Sequence edits in a nanobody modelled against a Microbacteriaceae SH3 domain-containing protein

The target was a histone acetyltransferase Rv0428c-like SH3 domain-containing protein from Microbacteriaceae, or possibly one domain of it: MSSAAAAAARFVTEAAIGTRVVVRRTIEGGVTDAVGYLRACGPVDCVVETKRGLVTIVLAEIVAAKEVPPPPAPRAPRHPFAD

The starting binder was a 126-residue nanobody: QVQLQESGGGLVQPGSSLRLSCAASGFTFSSHHMHWVRQAPGKGPEWVSIIDYARGRPNYATSVKGRFSISRDNPSKTLYLQMNSLRPEDSAVYYCARAVPGKRVIDNNNIPEAYRGQGTQVTVSS

Computed backbone of the complex, before any changes:
């Protein structure tokens, strides 16, 4: 695991549940992003609630991750969930 | 082989409580995040709650937060959902489901059979 990928996995494992995140992971043919709320995390995988539903992400496949701000206010309802 | 079996559903009046159980076998229960999902007749499936396997931290859909409580007992390989202050809109078949790496628990408006049990019916009716 590269040092950047190791830092991304550490960020995800240390983030508070409910943090809004972007998690970039490898897939066949490239990379994909999951944007949403961190709902679970264990030593080897985490779960992010995206607009398309809850996806389980293997930490070893993560190449980048960070906290992101909430969606822009007034054009859409704020996210209904709270931690 | 993976097996999940939900139980504890029933017909109750609004404001009542129920406790659902889910017995798991055929996989390492203590290393999987676990979900509750539900599906009402004629509606798409709805995610209800998740509990992580590392620290047992729960999370809930807004529709049930403050009324439902998810828990797990790793030695007995059992997942629970305590449902309080039940409302008619909580009526559904409730499924427990394991988090599958790389997959969505609800995929293409469906709860894949490989991830869940057969379900237990909860009916809240006056």

The site lay mainly on target strands between Arg39 and Val58, with loop residues at Gly42 to Val44 and at Arg52. The binder's CDR1 and CDR2 loops covered the target from Arg39 to Val47, while CDR3 made backbone hydrogen bonds with target Leu54 and Thr56. Numbering is sequential along each chain and follows no antibody scheme. All structures and the effects of all edits were computed rather than measured. Each step was compared with the baseline, the best design up to that point.

Step 1 combined V100D and V105G in CDR3 and gave a large predicted loss. Binder Val100 had only grazed target Thr56, whereas Val105 had paired its backbone with target Leu54. The variant could not be placed reliably. Glycine may have loosened the paired segment, or aspartate may have been a poor substitute for a nonpolar residue.

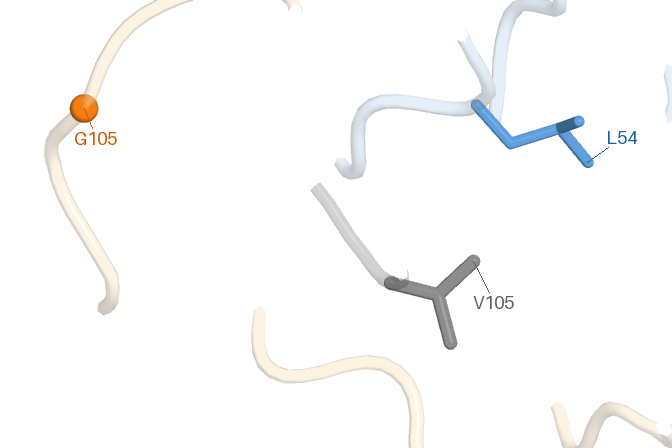
V105G beside target Leu54, with the variant laid onto the earlier pose (old side chain gray, new one orange, target residues blue). The close-ups each come from a single predicted structure, whose polar contacts are dashed; only those that persist from model to model count as bonds in the text.

In step 2, R104P alone was predicted to weaken binding greatly. Binder Arg104 had lain against target Arg52, Leu54 and Val55 and hydrogen-bonded to Thr50 and the Gly53 backbone. No dependable binding mode emerged with proline, which cannot make those bonds and may also have distorted the neighbouring backbone pairing.

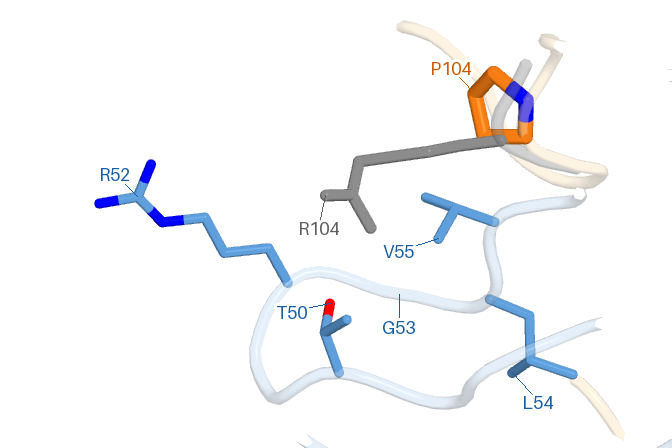
R104P with target Thr50, Arg52, Gly53, Leu54 and Val55.

Predicted affinity fell sharply with H33N and Y53F in step 3. Binder His33 in CDR1 had rested on target Ala40, Cys41 and Val47, and binder Tyr53 in CDR2 on target Gly42 and Pro43. Both had hydrogen-bonded to target Asp45. The variant's placement was uncertain, and the loss of either the histidine ring or the tyrosine hydroxyl could have been responsible.

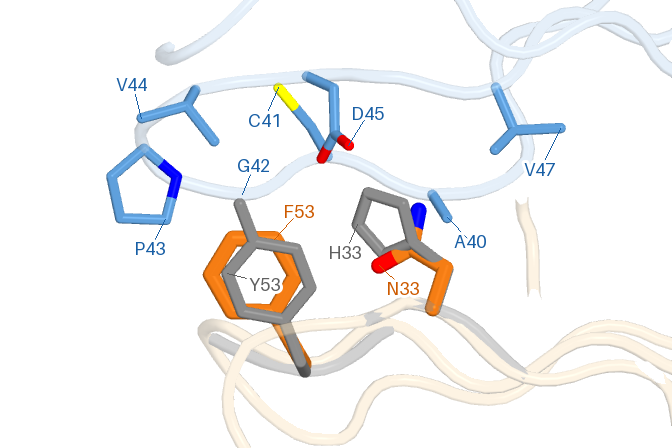
H33N and Y53F laid onto the earlier pose, with target Ala40 to Asp45 and Val47.

Step 4 introduced H35I, I50L and P101T, and the variant was predicted to bind worse. Binder position 35 still touched target Leu54, and position 50 still met target Arg39, Ala40 and Val47. Binder Thr101 gained a hydrogen bond to target Asp45 and leaned on Val58, both of which proline had scarcely reached. These contacts did not explain the loss.

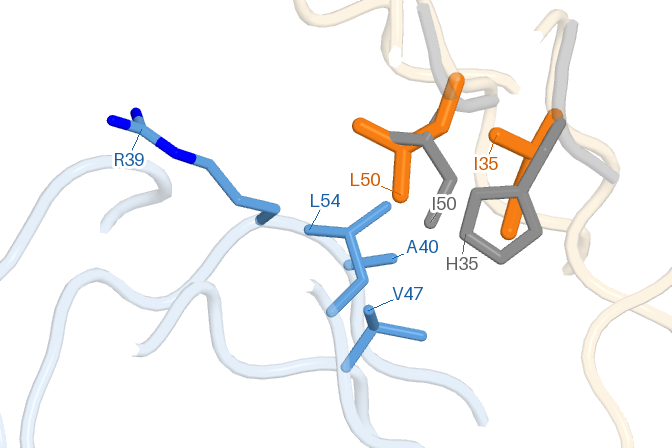
I50L and H35I with target Arg39, Ala40, Val47 and Leu54.

D52F, N59E and P101L, in step 5, were together predicted to be damaging. Binder Phe52 covered target Arg39, Ala40 and Val47, where aspartate had met only Ala40. Binder Glu59 replaced a hydrogen bond to the target Arg39 backbone with a salt bridge, and Leu101 settled against target Asp45 and Val58. However, the pose shifted, and binder His33 lost its contacts with target Ala40, Cys41 and the Asp45 backbone, which may have outweighed the additions.

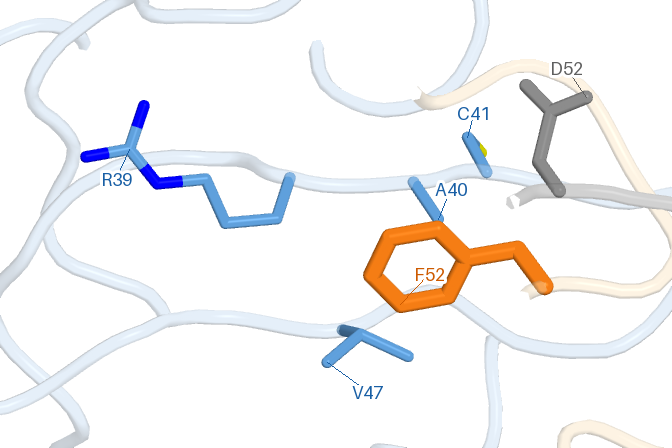
D52F with target Arg39, Ala40, Cys41 and Val47.

Step 6 paired H33F with I111F and produced a predicted gain, so both entered the baseline. Binder Phe33 gave up histidine's hydrogen bonds to target Asp45 but covered a wider patch, adding packing against Gly42, Asp45, Cys46 and Thr56 to that against Ala40, Cys41 and Val47. A broad nonpolar ring plausibly suited these mostly small residues. Binder Asp107 also gained a salt bridge with target Arg52. Binder position 111 made no consistent target contact before or after, although an indirect contribution could not be excluded.

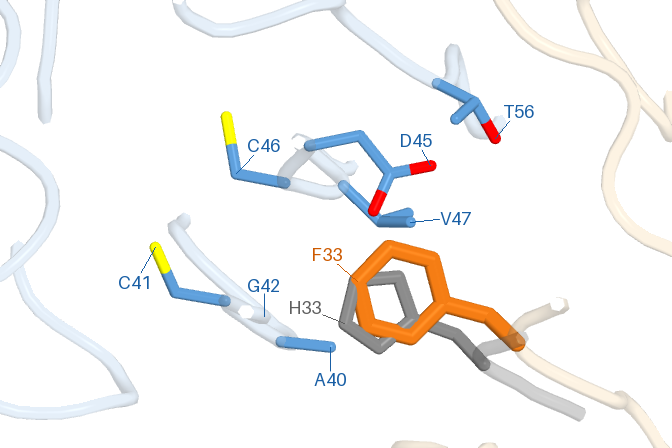
H33F with target Ala40 to Gly42, Asp45 to Val47, and Thr56.

In step 7, I50L and A99T caused a steep fall in predicted affinity. Binder Thr99 pressed more closely on target Thr56 than alanine had, but Leu50 lost target Ala40 while keeping Arg39 and Val47. Binder His35 also left target Leu54, and framework Trp47 left target Arg39. Both variants containing I50L fared poorly, suggesting that isoleucine's shape fitted better, though neither isolated the edit.

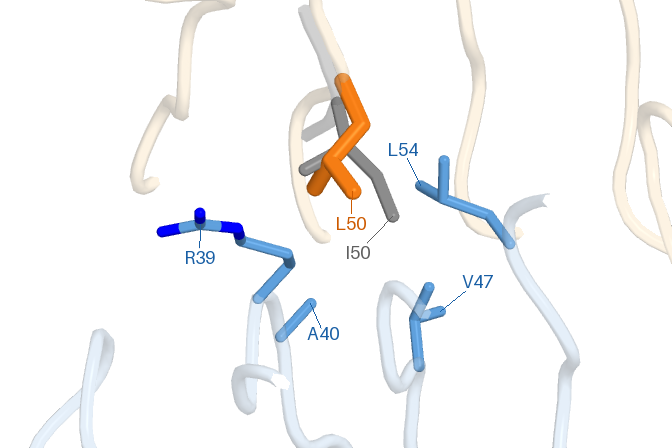
I50L with target Arg39, Ala40, Val47 and Leu54.

Step 8, comprising A99G, V100I and R104Y, was predicted to strengthen binding, and all three edits were carried forward. Binder positions 99 and 100 remained in marginal contact with target Thr56. Binder Tyr104 lay along target Arg52, Gly53, Leu54 and Val55, without arginine's hydrogen bonds but also without its positive charge close to Arg52. Relief of that repulsion with packing preserved was a plausible explanation, although the other two edits may have helped shape the loop.

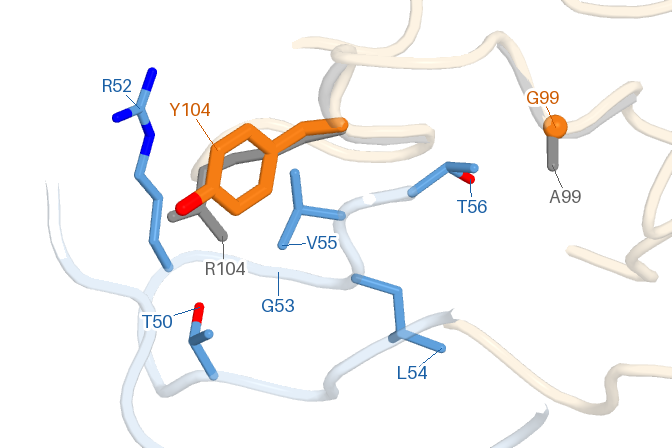
R104Y and A99G with target Thr50 and Arg52 to Thr56.

F33V and V105F followed in step 9, with a large predicted loss. Binder Phe105 kept the backbone bond to target Leu54 and packed against it. The smaller Val33, however, packed only on target Ala40, Cys41 and Val47, with a backbone hydrogen bond to Asp45. The binder shifted, and its Tyr53 lost target Pro43 and the bond to Asp45. Too little bulk at 33 or too much at 105 could have displaced it.

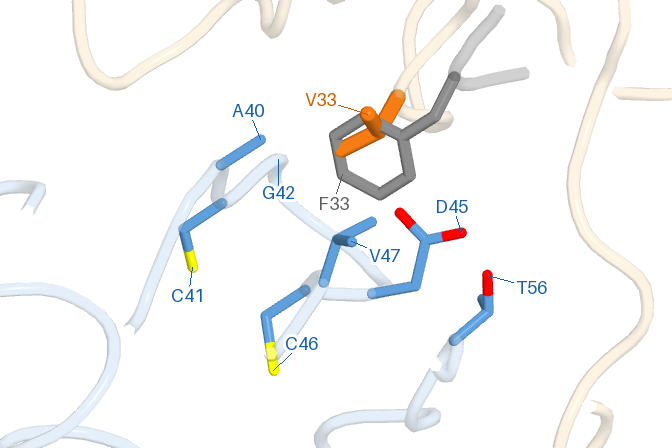
F33V with target Ala40 to Gly42, Asp45 to Val47, and Thr56.

The step 10 variant, G99Q with K103I, was predicted to bind far worse. Unlike glycine, binder Gln99 reached target Val47 and hydrogen-bonded to Thr56 and the Leu54 backbone. Yet binder Ile103 lacked lysine's backbone bond to target Thr56, and Phe33 lost its contact with the same threonine. The new contacts appeared to come at the expense of more useful ones.

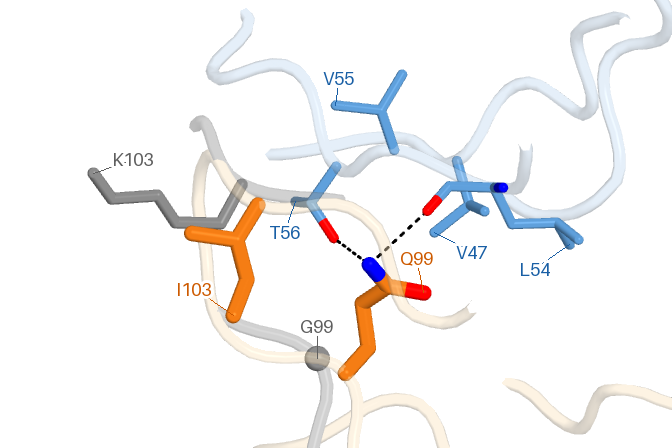
G99Q and K103I with target Val47, Leu54, Val55 and Thr56.

Step 11 brought Y53R, Y104W and N108E, which were predicted to be severely damaging. In the baseline, binder Tyr53 had engaged target Gly42, Pro43 and Asp45, Tyr104 had covered target Arg52 to Val55, and Asn108 had shared a backbone bond with target Arg52. The variant had no reliable pose, so the loss could not be traced to a particular contact.

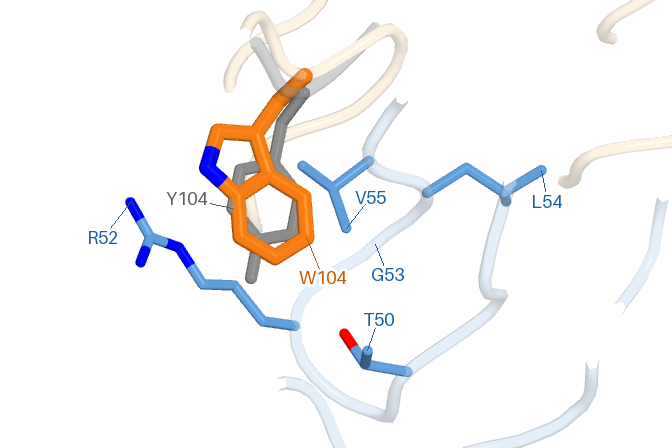
Y104W with target Thr50 and Arg52 to Val55.

Predicted affinity rose with H35I alone in step 12, and the edit joined the baseline. Binder Ile35 touched target Leu54 as histidine had, but an aliphatic side chain was probably a better partner for leucine. Nearby, binder Ile50 moved from target Ala40 and Val47 onto Leu54, Trp47 gained a hydrogen bond to target Glu49, and Ile106 gained a backbone bond to target Leu54. The loss in step 4 therefore probably arose from the accompanying edits or the different background.

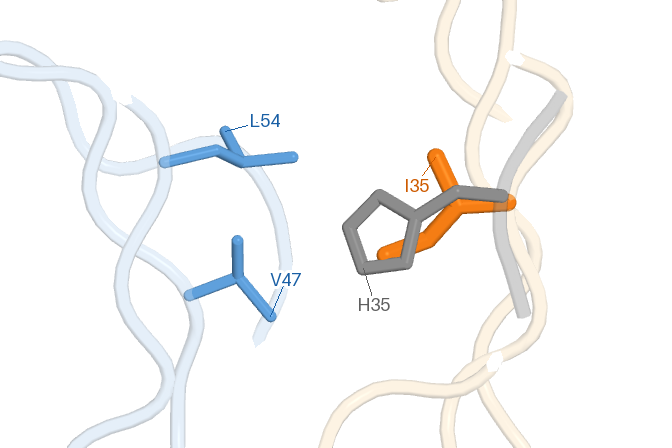
H35I with target Val47 and Leu54.

In step 13, Y53V and N59W were predicted to weaken binding greatly. Binder Val53 retained only target Pro43, losing Gly42 and the hydrogen bond to Asp45. Binder Trp59 spread over target Ile17, Arg39, Ala40 and Cys41 but lacked asparagine's bond to the Arg39 backbone. The added surface apparently did not make up for the lost polar contacts and tyrosine packing.

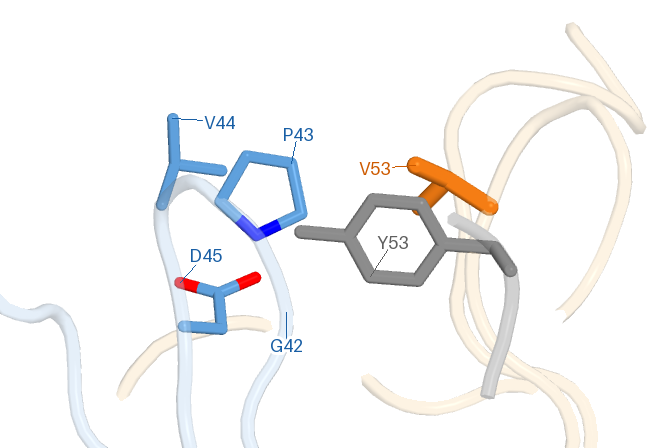
Y53V with target Gly42, Pro43, Val44 and Asp45.

Step 14 made I100H, P101F and G102E, and predicted affinity dropped sharply. Binder position 100 still only brushed target Thr56, while Phe101 lost even proline's slight contacts. Binder Glu102 no longer made glycine's backbone bond to target Thr56, suggesting that the altered loop fitted the target strand less well.

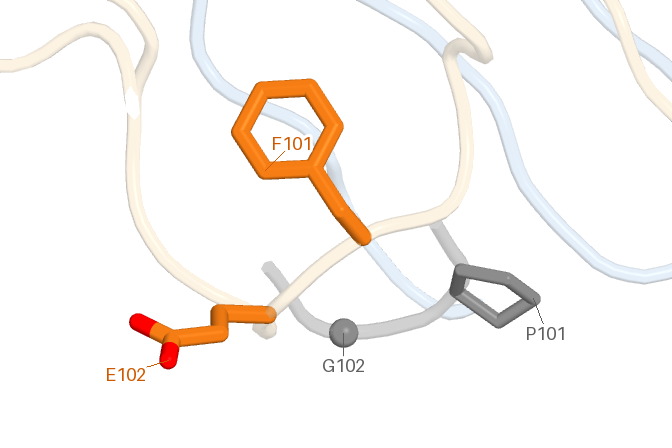
G102E and P101F, with the old binder laid onto the new pose and no target residue near enough to be drawn.

N59D, in step 15, was predicted to be tolerated, with essentially no change, and the baseline kept Asn59. Binder Asp59 exchanged the hydrogen bond to the target Arg39 backbone for a salt bridge with its side chain and a contact with target Ile17. The two ways of engaging this arginine seemed roughly equivalent.

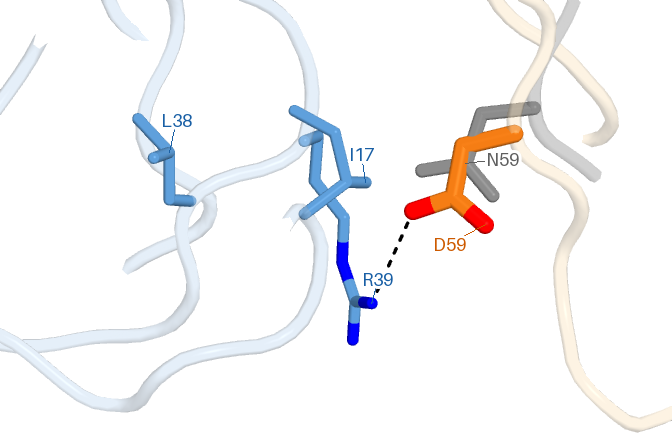
N59D with target Ile17, Leu38 and Arg39.

Step 16 combined I35L, G102K and I106L for a predicted loss. Binder Lys102 kept the backbone bond to target Thr56, showing that this bond did not require glycine, and added packing on target Val58 and a salt bridge with Glu61. However, binder Leu35 hardly reached target Leu54, and Leu106 lost the backbone bond to it. The looser hold on Leu54 may have cost more than the new charge pair supplied.

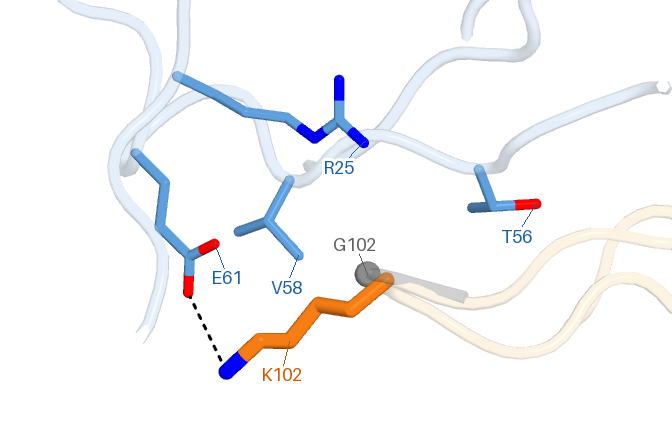
G102K with target Arg25, Thr56, Val58 and Glu61.

With F33H and Y104S in step 17, the nanobody was predicted to bind worse. Binder His33 recovered its hydrogen bonds to target Asp45, but its packing shrank to Ala40, Cys41 and Val47. Binder Ser104 only skimmed target Leu54 and Val55, where tyrosine had spanned Arg52 to Val55. Reduced coverage at either position could account for the result.

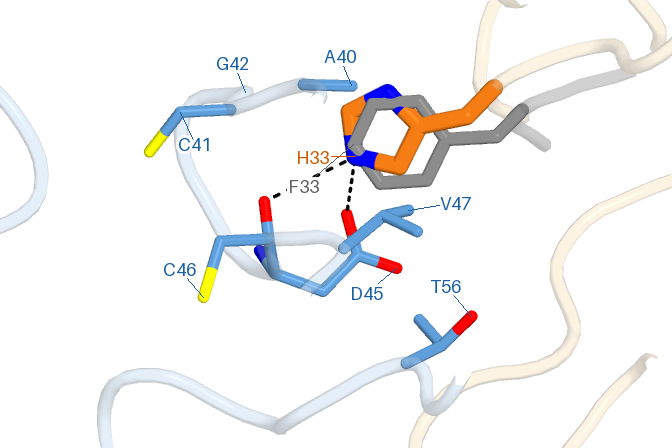
F33H with target Ala40 to Gly42, Asp45 to Val47, and Thr56.

Step 18 joined the reversions F33H and I35H with I106V, and the predicted loss was large. Binder His33 again covered less than phenylalanine, and His35 still touched target Leu54, but Val106 lacked the backbone bond to that leucine. Binder Ile50 also left target Leu54, and Trp47 lost its bond to target Glu49. Undoing so much of what steps 6 and 12 had added was a likely cause.

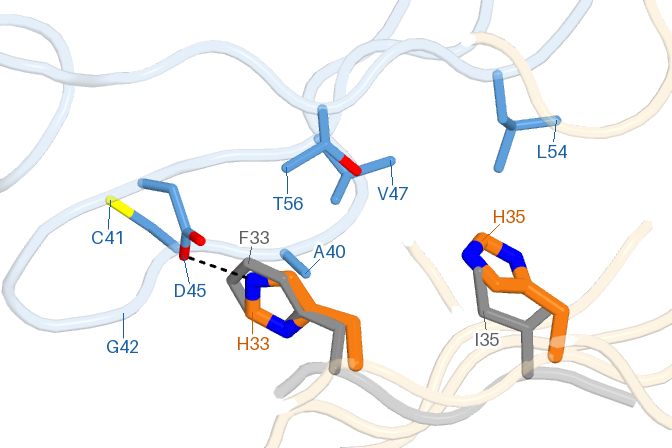
F33H and I35H with target Ala40 to Gly42, Asp45, Val47, Leu54 and Thr56.

In step 19, V105P alone was predicted to weaken binding. Binder Val105 had both packed against target Leu54 and bonded to its backbone, whereas Pro105 made only glancing contact with target Leu54, Val55 and Thr56. Proline has no backbone amide hydrogen and restricts the chain's shape, which probably made it unsuitable for this strand pairing.

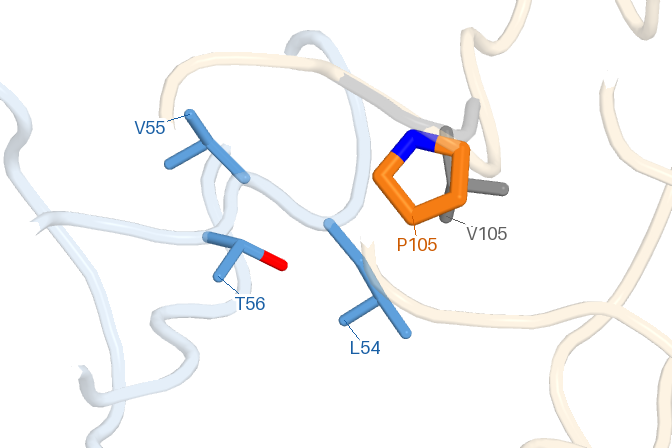
V105P with target Leu54, Val55 and Thr56.

The best design overall was that of step 12, which carried H33F, H35I, A99G, V100I, R104Y and I111F. It had a confidently modelled interface and was predicted to bind far better than the starting nanobody.

Its sequence was: QVQLQESGGGLVQPGSSLRLSCAASGFTFSSHFMIWVRQAPGKGPEWVSIIDYARGRPNYATSVKGRFSISRDNPSKTLYLQMNSLRPEDSAVYYCARGIPGKYVIDNNNFPEAYRGQGTQVTVSS

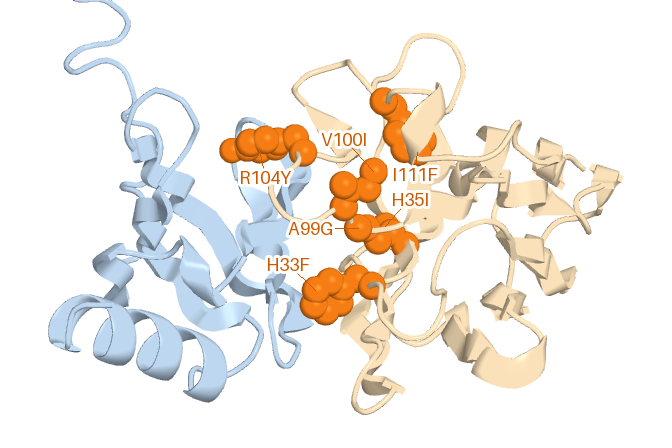
The whole final complex, with the target pale blue, the binder pale orange and side chains that differ from the start as orange spheres.

Taken together, the predictions favored well-fitted packing around a backbone-paired CDR3. The preferred binder had phenylalanine at 33 over the target patch around Ala40 and Val47, isoleucine at 35 against target Leu54, and an uncharged tyrosine at 104 beside target Arg52. Of these choices, only Ile35 was tested alone. The predictions also favored keeping binder Trp47 and Ile50 around target Leu54, Tyr53 bonded to target Asp45, and Asp107 paired with target Arg52, with either asparagine or aspartate at 59 facing target Arg39.

Binder residues 102 to 106 were best left able to form backbone bonds with target Thr56 and Leu54. The predictions argued directly against proline at binder positions 104 and 105 and, less directly because the edits came in groups, against small side chains at 33, 53 and 104 or leucine at 35, 50 and 106. Added bulk or new salt bridges brought no predicted benefit when the backbone pairing or the packing at binder position 33 was lost along the way.